# Nanobody mutations against a DUF6504 domain-containing protein

Target, a DUF6504 domain-containing protein from Anaerolineae bacterium: MTDIEYFNDPIALMVTINAMGEVSPRQFDWRDQQYTIVSVGRQWQTEDGRHVLVEIPNGDRFELHLDRADLRWRIIKAWRTLAAV

Starting nanobody (VHH), numbered sequentially rather than by an antibody scheme: QVQLQESGGGLVQAGGSLRLSCAASGTIDKIFIMGWYRQAPGKERELVASITSGGITDYADSVKGRFTISRDNAKNTVYLQMNSLKPEDTAVYYCAVVVIQWRGGLVLENYWGQGTQVTVSS

Folding the sequences together gives this model.
């Protein structure tokens, strides 16, 4: 069971840099937990900044946002399995 | 551990030009984003222009066609060429950088300059 949760939480972001110099998210720290990114999905630009969809090993997905106004990364949405299990 | 030194601000008449510079120094593995923000009295800080390490630029609508951002990666320096200046461009201009640092992995860290005053008289 997946529900959409909305946030505006700053995160610490670890990245990788490929041979072409392209930067990609690898791991984020959120609310005192580390989340390893196993897949980077859709990326897009808006007037508010850059958006990136990421997936962690349990299949949960997060929308990460590089805020154009302050250059800080935040989680703004999550598609998580709720504790109905 | 990263210091930003802004220069090039000042007083200029409307229609004039200024060129802002910002040099980043200190312990830096790589600079991912460099940019310029501004804050006028009584207003929130806003983006003016930014440029990624790959050369992708982003401009506020209010400055498109008048301002040009560029960077010199060898000098870790970002420039803002401001042409056709208007009184509404009056603000403190802040340099900002997003750096990549090794902290047992590559981590993004933000740094901000102290700001430089730009005043455009009518």
């Amino acid at each position: 069971m997946t529900d959409i949760e909305y946030f505006n939480d700053p995160i610490a972001l670890m990245v990788t840099i490929n041979a072409m110099g392209e930067v990609s998210p690898r791991q984020f720290d959120w609310r005192d937990q580390q989340y390893t990114i196993v897949s980077v999905g859709r990326q897009w630009q808006t007037e508010d900044g850059r958006h990136v969809l990421v997936e962690i090993p349990n299949g949960d997905r997060f929308e990460l946002h590089l805020d154009r106004a302050d250059l800080r990364w935040r989680i703004i949405k999550a598609w998580r399995t709720l504790a109905a299990v | 551990q990263v210091q930003l030194q802004e220069s090039g601000g000042g007083l200029v008449q409307a229609g004039g030009s200024l060129r802002l510079s910002c040099a980043a120094s200190g312990t830096i593995d790589k600079i991912f984003i460099m940019g310029w923000y501004r804050q006028a009295p009584g207003k929130e800080r806003e983006l003016v222009a930014s440029i990624t390490s790959g050369g992708i630029t982003d401009y506020a609508d209010s400055v498109k066609g008048r301002f040009t951002i560029s960077r010199d990666n060898a000098k870790n320096t970002v420039y803002l060429q401001m042409n056709s200046l208007k009184p509404e461009d009056t603000a403190v201009y802040y340099c900002a950088v997003v750096v990549i640092q090794w902290r047992g992995g590559l981590v993004l860290e933000n740094y901000w300059g102290q700001g430089t005053q730009v005043t455009v008289s009518s």

All structures and binding outcomes here are computed predictions, and none comes from an assay.

## The CDR loops and the target surface

Trial 1 makes L106I in CDR3 of the starting design, and predicted affinity falls sharply. The binder's L106 forms a backbone-to-backbone hydrogen bond with target V15 and lays its side chain against V15 and I17. With isoleucine, the model cannot place the nanobody reliably. The two side chains are equal in size and both hydrophobic, so shape is the likely issue. Isoleucine branches right beside the backbone, which may be awkward where that backbone pairs with a target strand.

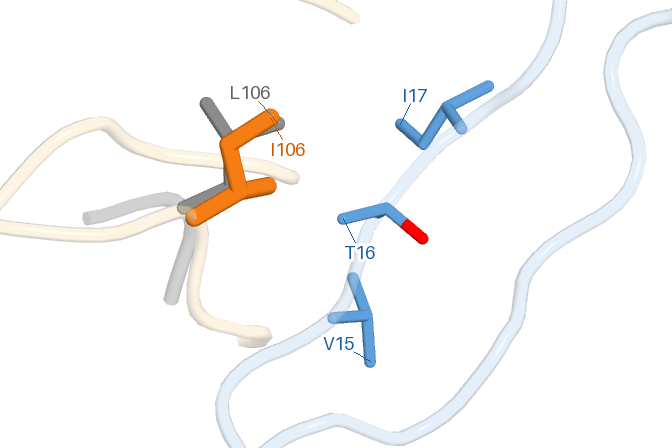
L106I beside target V15, T16 and I17, with the old side chain in gray, the new one in orange and the target's residues in blue. Each close-up shows one of several predicted models, with close polar atoms joined by dashes; a bond that most other predictions lack is treated as absent in the text.

Trial 2 tries F32L in CDR1, and predicted affinity holds about steady. The phenylalanine rests against target V23, and leucine does the same, so this contact does not appear to need an aromatic ring. The starting design remains the incumbent.

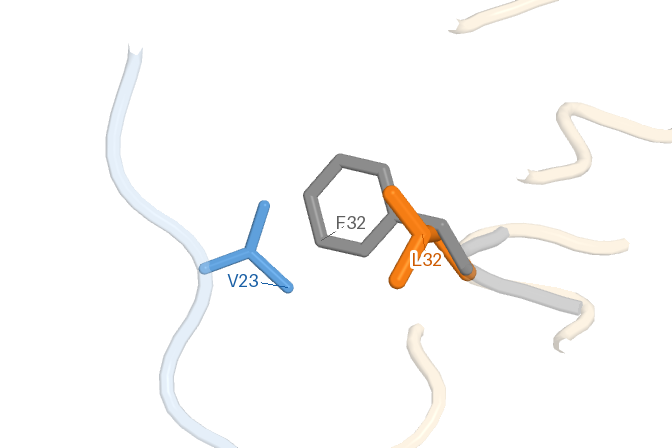
F32L next to target V23.

With K30H+D58Y+V98I, trial 3 is far less likely to bind, by the model. In the incumbent, K30 of CDR1 only grazes target I17 and G21, D58 of CDR2 forms a salt bridge with target R68, and V98 of CDR3 lies against target L71. The variant has no dependable docking arrangement. Tyrosine cannot supply the negative charge that pairs with R68, which is a plausible cost, but the effects of the three mutations cannot be separated.

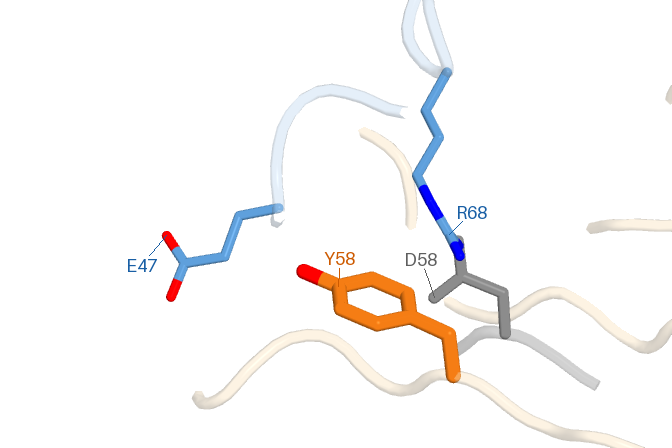
D58Y with target E47 and R68.

Trial 4 combines F32S+D58E+L106Y, and predicted affinity drops steeply. Again the model settles on no trustworthy complex. Serine removes most of the side chain that meets target V23, glutamate keeps the charge facing target R68 but lengthens its reach, and tyrosine brings a hydroxyl-bearing ring to the nonpolar pair V15 and I17 on the target. Any of these could contribute, and none is carried forward.

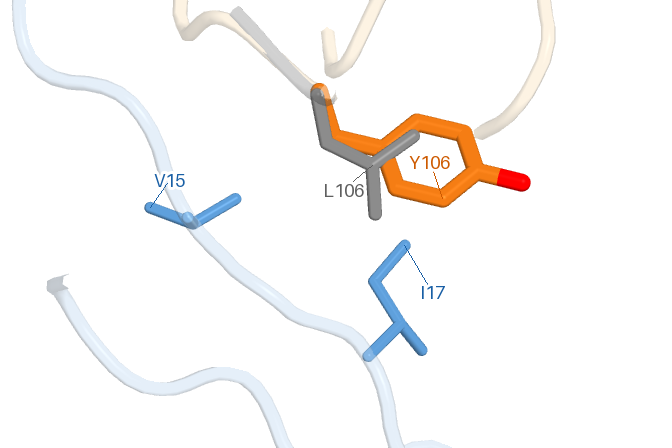
L106Y beside target V15 and I17.

## CDR3 and CDR1 around target W73, L66 and V23

In trial 5, the CDR3 mutation L108M produces a large rise in predicted affinity. Leucine pairs its backbone with target L13 and packs against V15 and W73, and methionine keeps all of this. Elsewhere, the binder's K30 gains a hydrogen bond to the backbone of target G21 and a contact with V23. Framework W112 now reaches target L71, while the binder's I33 loses touch with it.

Methionine is unbranched and flexible, and its sulfur often sits well against aromatic rings. It may therefore fit the space by target W73 better and let the rest of the nanobody settle differently. L108M is kept in the new incumbent.

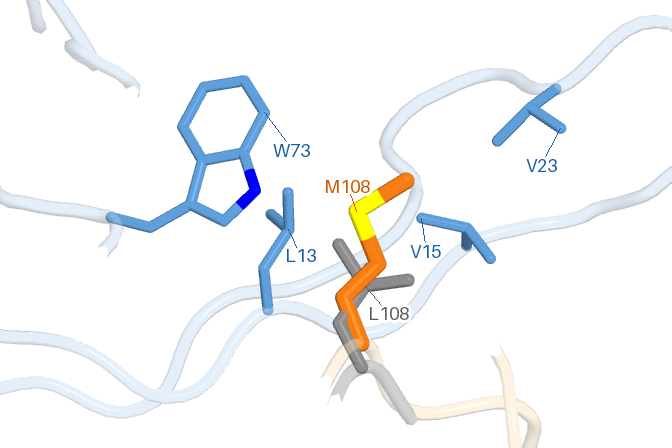
L108M among target L13, V15, V23 and W73.

Trial 6 adds V98L, also in CDR3, and the design becomes more likely to bind, by the model. Valine contacts target L71, whereas the longer leucine reaches target L66. The binder's I33 returns to L71 as W112 leaves it. The likely benefit is that leucine extends the hydrophobic contact to L66 while other binder residues still cover L71. The incumbent now carries V98L+L108M.

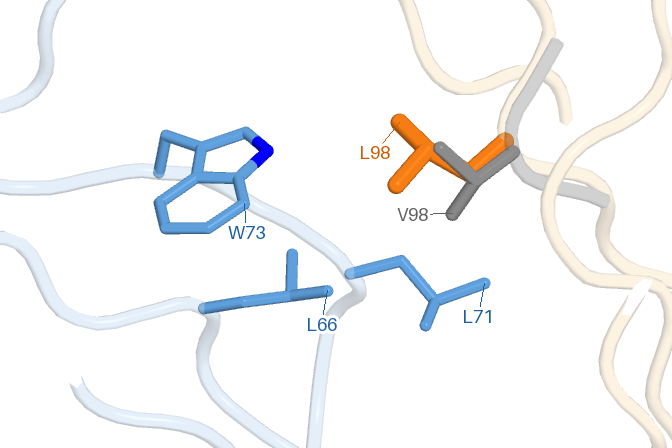
V98L with target L66, L71 and W73.

Predicted affinity rises with D29V+F32V+Q101E in trial 7. In CDR1, D29 has no lasting contact with the target and V29 just brushes target I17, while the smaller V32 gives up the phenylalanine's contact with target V23. Position 101 in CDR3 makes no consistent contact as either glutamine or glutamate. The binder's K30 also stops packing against target I17 and V23, and N110 loses a hydrogen bond to the backbone of target D70.

These contacts do not explain the gain, and no single mutation can take the credit. The result does suggest that a large side chain at binder position 32 is dispensable. All three mutations join the incumbent.

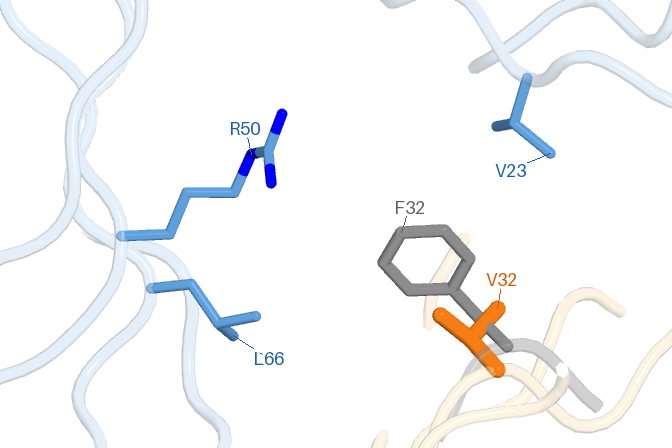
F32V with target V23, R50 and L66.

## CDR3 at the hydrophobic patches

Trial 8 tests L106F and leaves predicted affinity essentially unchanged. Like leucine, phenylalanine keeps the backbone hydrogen bond with target V15 and covers V15 and I17. There is evidently room for a larger nonpolar side chain, with no clear reward for it. Both residues branch one carbon farther out than isoleucine, which fits the idea that shape near the backbone matters here. The incumbent retains L106.

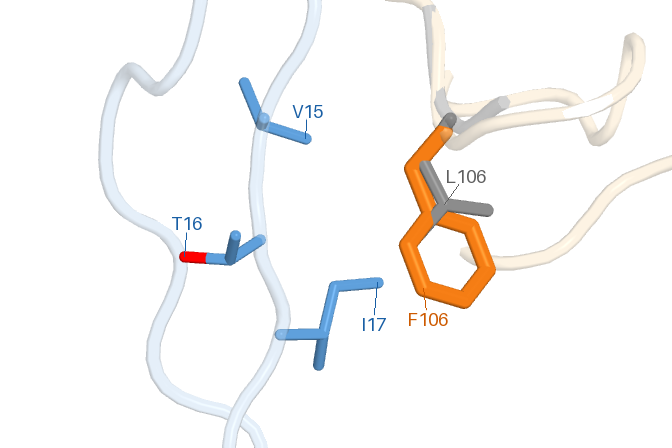
L106F beside target V15, T16 and I17.

I100M, in trial 9, makes the nanobody less likely to bind, by the model. The isoleucine in CDR3 sits on a patch formed by target V15, I17 and V23, and methionine touches the same residues. The binder's L98 picks up target L71, but K30 loses its hydrogen bond to the backbone of target G21. A longer, more flexible chain may fit this patch less snugly and shift the neighboring CDR1. Methionine's advantage at position 108 does not transfer to this site.

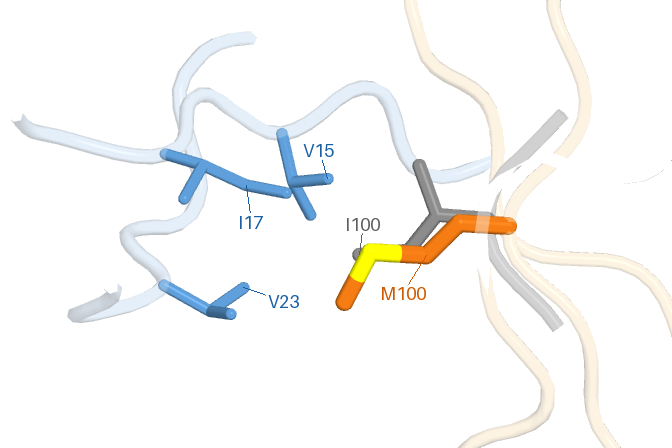
I100M against target V15, I17 and V23.

For I100V in trial 10, predicted affinity stays roughly level. Valine still meets target V15, I17 and V23 despite being one carbon smaller, and the binder's K30 gains a contact with V23. Valine shares isoleucine's compact shape, branched next to the backbone, which may be what this patch suits. With no clear gain, the incumbent keeps I100.

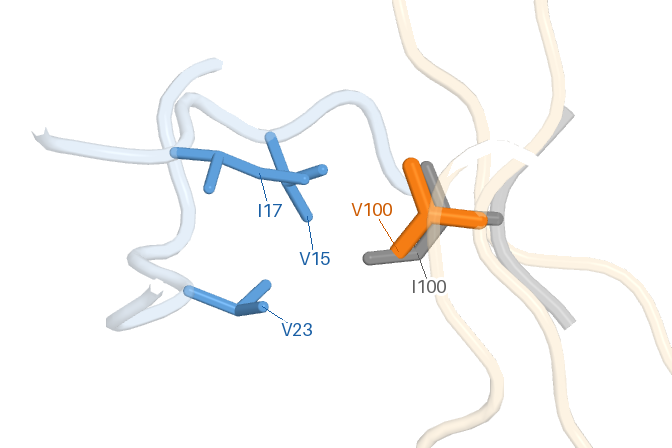
I100V against target V15, I17 and V23.

Trial 11 introduces L98Y, and predicted affinity falls a long way. Leucine packs against target L66, while tyrosine touches L66, L71 and W73 and also hydrogen-bonds to W73. The added contacts do not account for the drop. One possibility is that a site suited to leucine takes a rigid ring and a hydroxyl only at a cost in strain or lost hydration. Touching more of the target need not mean fitting it better, and L98 stays.

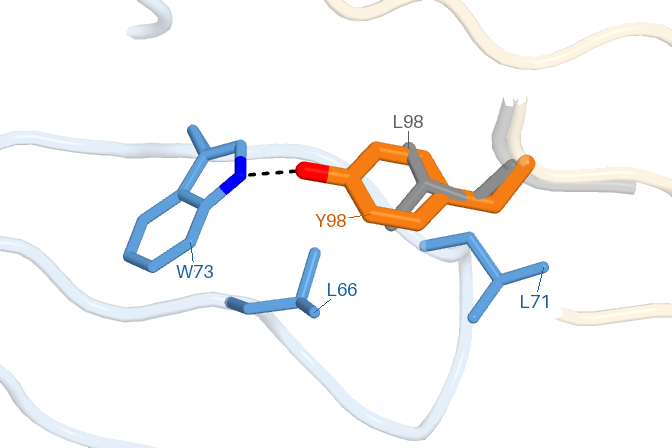
L98Y among target L66, L71 and W73.

## CDR1, CDR2 and CDR3 across the binding face

By the model, Y59F+L106F+V107F in trial 12 is about as likely to bind as the incumbent. Position 59 in CDR2 has only a glancing contact with target R68, with or without its hydroxyl. F106 preserves the backbone bond to target V15 and the packing on V15 and I17. The binder's V107 skims target L13 and M14, whereas F107 lies properly against M14, and N110 regains its hydrogen bond to the backbone of target D70. The extra aromatic surface is tolerated but brings no net benefit, so the incumbent is unchanged.

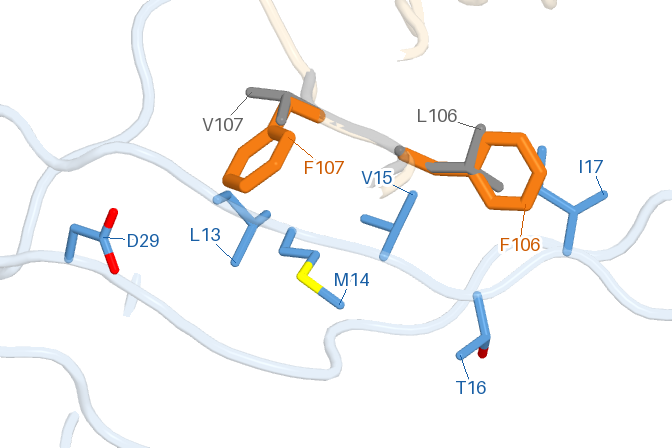
L106F and V107F with target L13, M14, V15, T16, I17 and D29.

Trial 13 makes K30R+I100T+N110G, and the fall in predicted affinity is large. Arginine keeps the lysine's hydrogen bond to the backbone of target G21 and adds contact with I17. Threonine only brushes target V15 and I17 and no longer reaches V23. Glycine loses both roles of the CDR3 asparagine, which hydrogen-bonds to the backbone of target L71 and packs against that residue.

Threonine is shaped much like the tolerated valine, so its polarity may be a liability on the hydrophobic patch. The loss at L71 is an equally plausible cause, and the trial cannot divide the effect between them. The variant is set aside.

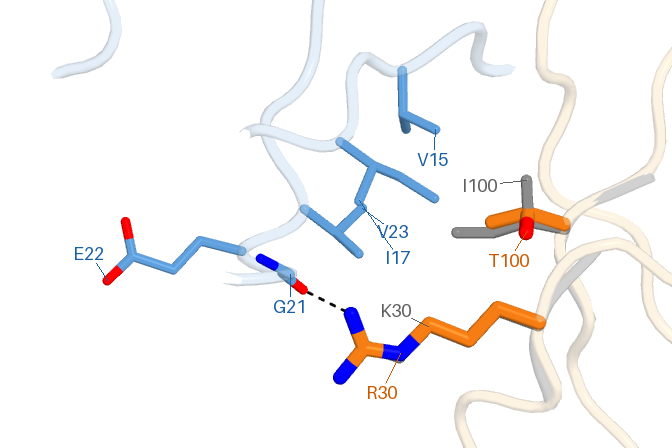
K30R and I100T near target V15, I17, G21, E22 and V23.

In trial 14, I100Y leaves the design much less likely to bind, by the model. Tyrosine still contacts target V15, I17 and V23, but the binder's K30 loses its hydrogen bond to target G21, as it does with I100M. Taken together, the single mutations suggest a size limit: valine and isoleucine fit, methionine costs something, and tyrosine costs much more. The incumbent again keeps I100.

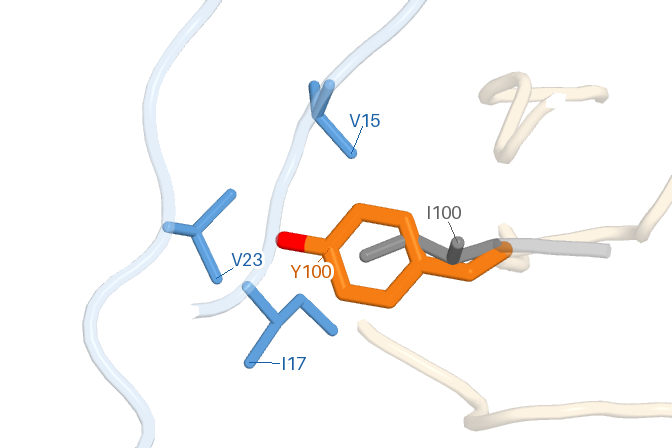
I100Y against target V15, I17 and V23.

Trial 15 brings together V29G+V97F+L106F, and predicted affinity declines. Glycine removes the faint contact with target I17, position 97 in CDR3 stays at the fringe of target L71, and F106 keeps its usual contacts with target V15 and I17. Elsewhere, the binder's K30 loses its bond to target G21 and N110 stops packing against L71. Since L106F alone is neutral, suspicion falls on the other two mutations or on the combination, perhaps through a change in how the loops sit. None is adopted.

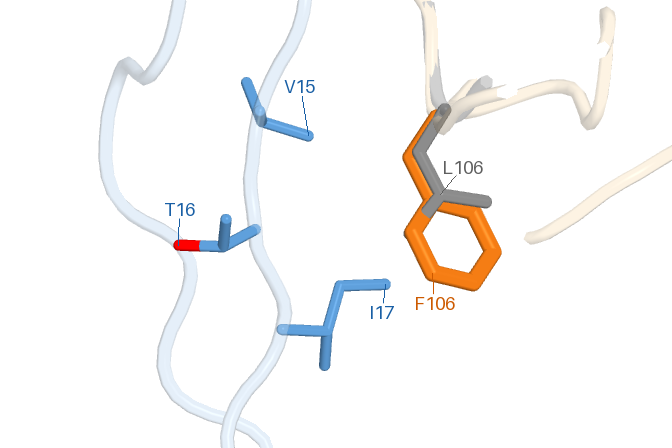
L106F beside target V15, T16 and I17.

Predicted affinity goes down with V29F in trial 16. Valine scarcely meets target I17, whereas phenylalanine packs against it. At the same time, the binder's I100 loses its own contact with I17. The ring in CDR1 seems to compete with CDR3 for that residue, trading a well-seated contact for a less useful one. V29 remains in the incumbent.

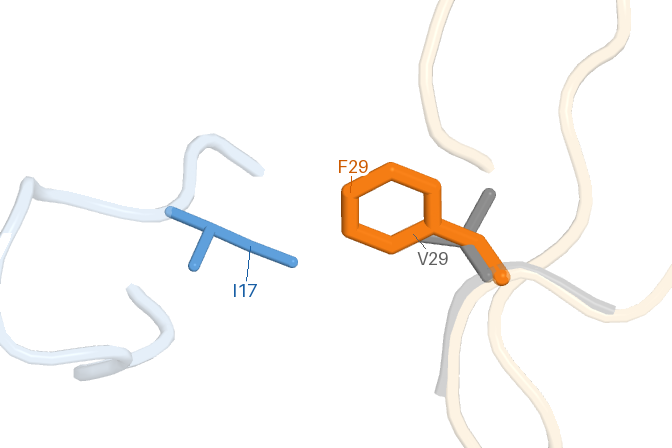
V29F next to target I17.

Trial 17, K30Y+I100R+M108L, is far less likely to bind, by the model. No reliable binding geometry emerges. Tyrosine replaces the lysine that bonds to the backbone of target G21, and arginine puts a long, charged chain where isoleucine covers target V15, I17 and V23. Leucine undoes the gain modelled for methionine beside target W73. Each is a reasonable suspect, though their shares are unknown, and the incumbent stands.

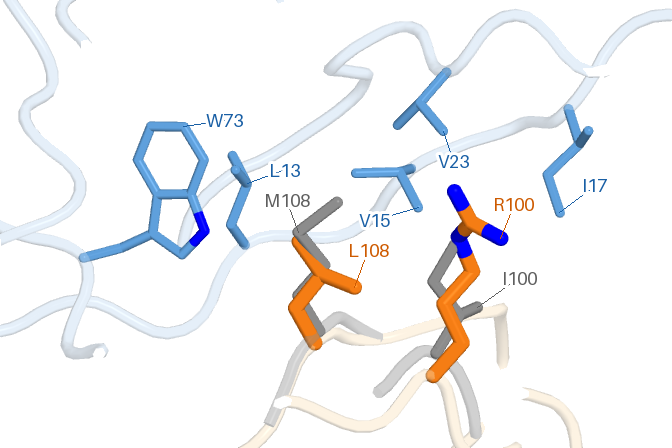
M108L and I100R with target L13, V15, I17, V23 and W73.

Trial 18 applies D58R+Y59K+L106D, and predicted affinity falls heavily. The model finds no convincing placement for this variant. Arginine turns the salt bridge with target R68 into a meeting of like charges, and lysine adds another positive charge nearby. Aspartate puts a negative charge where leucine covers target V15 and I17. Both repulsion and the burial of a charge could contribute, and the mutations are dropped.

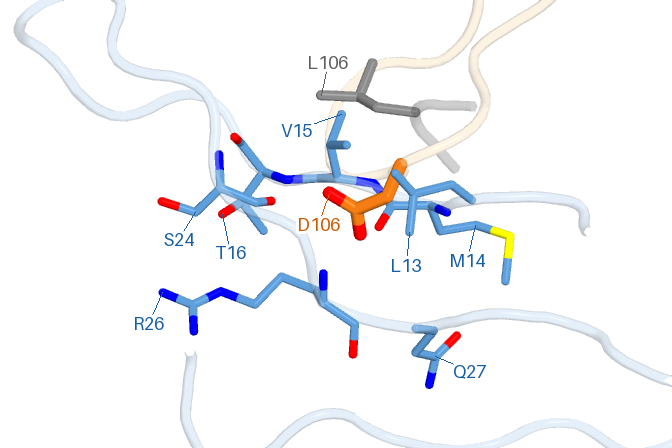
L106D, with the variant laid onto the earlier design's pose, near target L13, M14, V15, T16, S24, R26 and Q27.

## The whole interface

The best design overall is the incumbent from trial 7, which carries D29V+F32V+V98L+Q101E+L108M. Its predicted affinity is far higher than that of the starting design, and its interface is modelled with confidence.

Final nanobody: QVQLQESGGGLVQAGGSLRLSCAASGTIVKIVIMGWYRQAPGKERELVASITSGGITDYADSVKGRFTISRDNAKNTVYLQMNSLKPEDTAVYYCAVLVIEWRGGLVMENYWGQGTQVTVSS

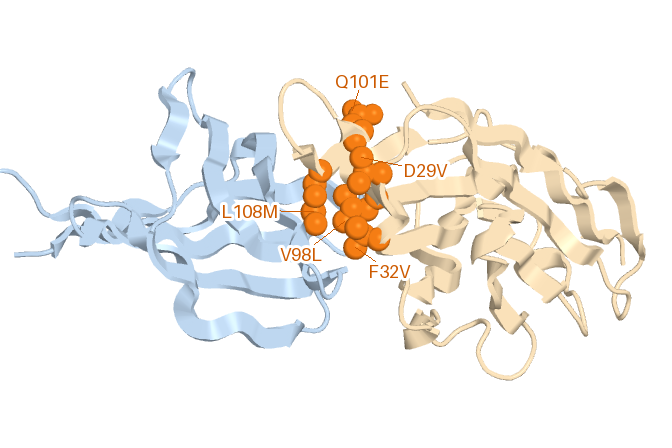
The whole final complex, with the target in pale blue, the binder in pale orange and the side chains that differ from the start as orange spheres.

The predictions favor a binder whose CDR3 pairs with the target's strand, through backbone hydrogen bonds from position 106 to V15 and from 108 to L13, and covers the adjacent hydrophobic surface with well-matched side chains. On the binder, they favor methionine at 108 against target V15 and W73, and leucine at 98 against target L66. Position 100 suits a compact isoleucine or valine on target V15, I17 and V23, while 106 accepts leucine or phenylalanine on V15 and I17.

Around this core, the best model keeps binder K30 bonded to the backbone of target G21, N110 bonded to that of L71, and D58 paired with R68. Those positions are mutated only in combinations, so their individual worth is less certain. The binder's I33 covers target L71, and the framework also takes part: Y37 bonds to the backbone of target R68 and touches A69, L47 lies against R68, and W112 meets D70.

The predictions argue against isoleucine at binder position 106, tyrosine at 98, methionine or tyrosine at 100, and phenylalanine at 29. With less certainty, they also disfavor polar or charged side chains on the target's V15 and I17 patch, and positive charge facing its R68. On this target, they favor a close fit at each hydrophobic position over added bulk.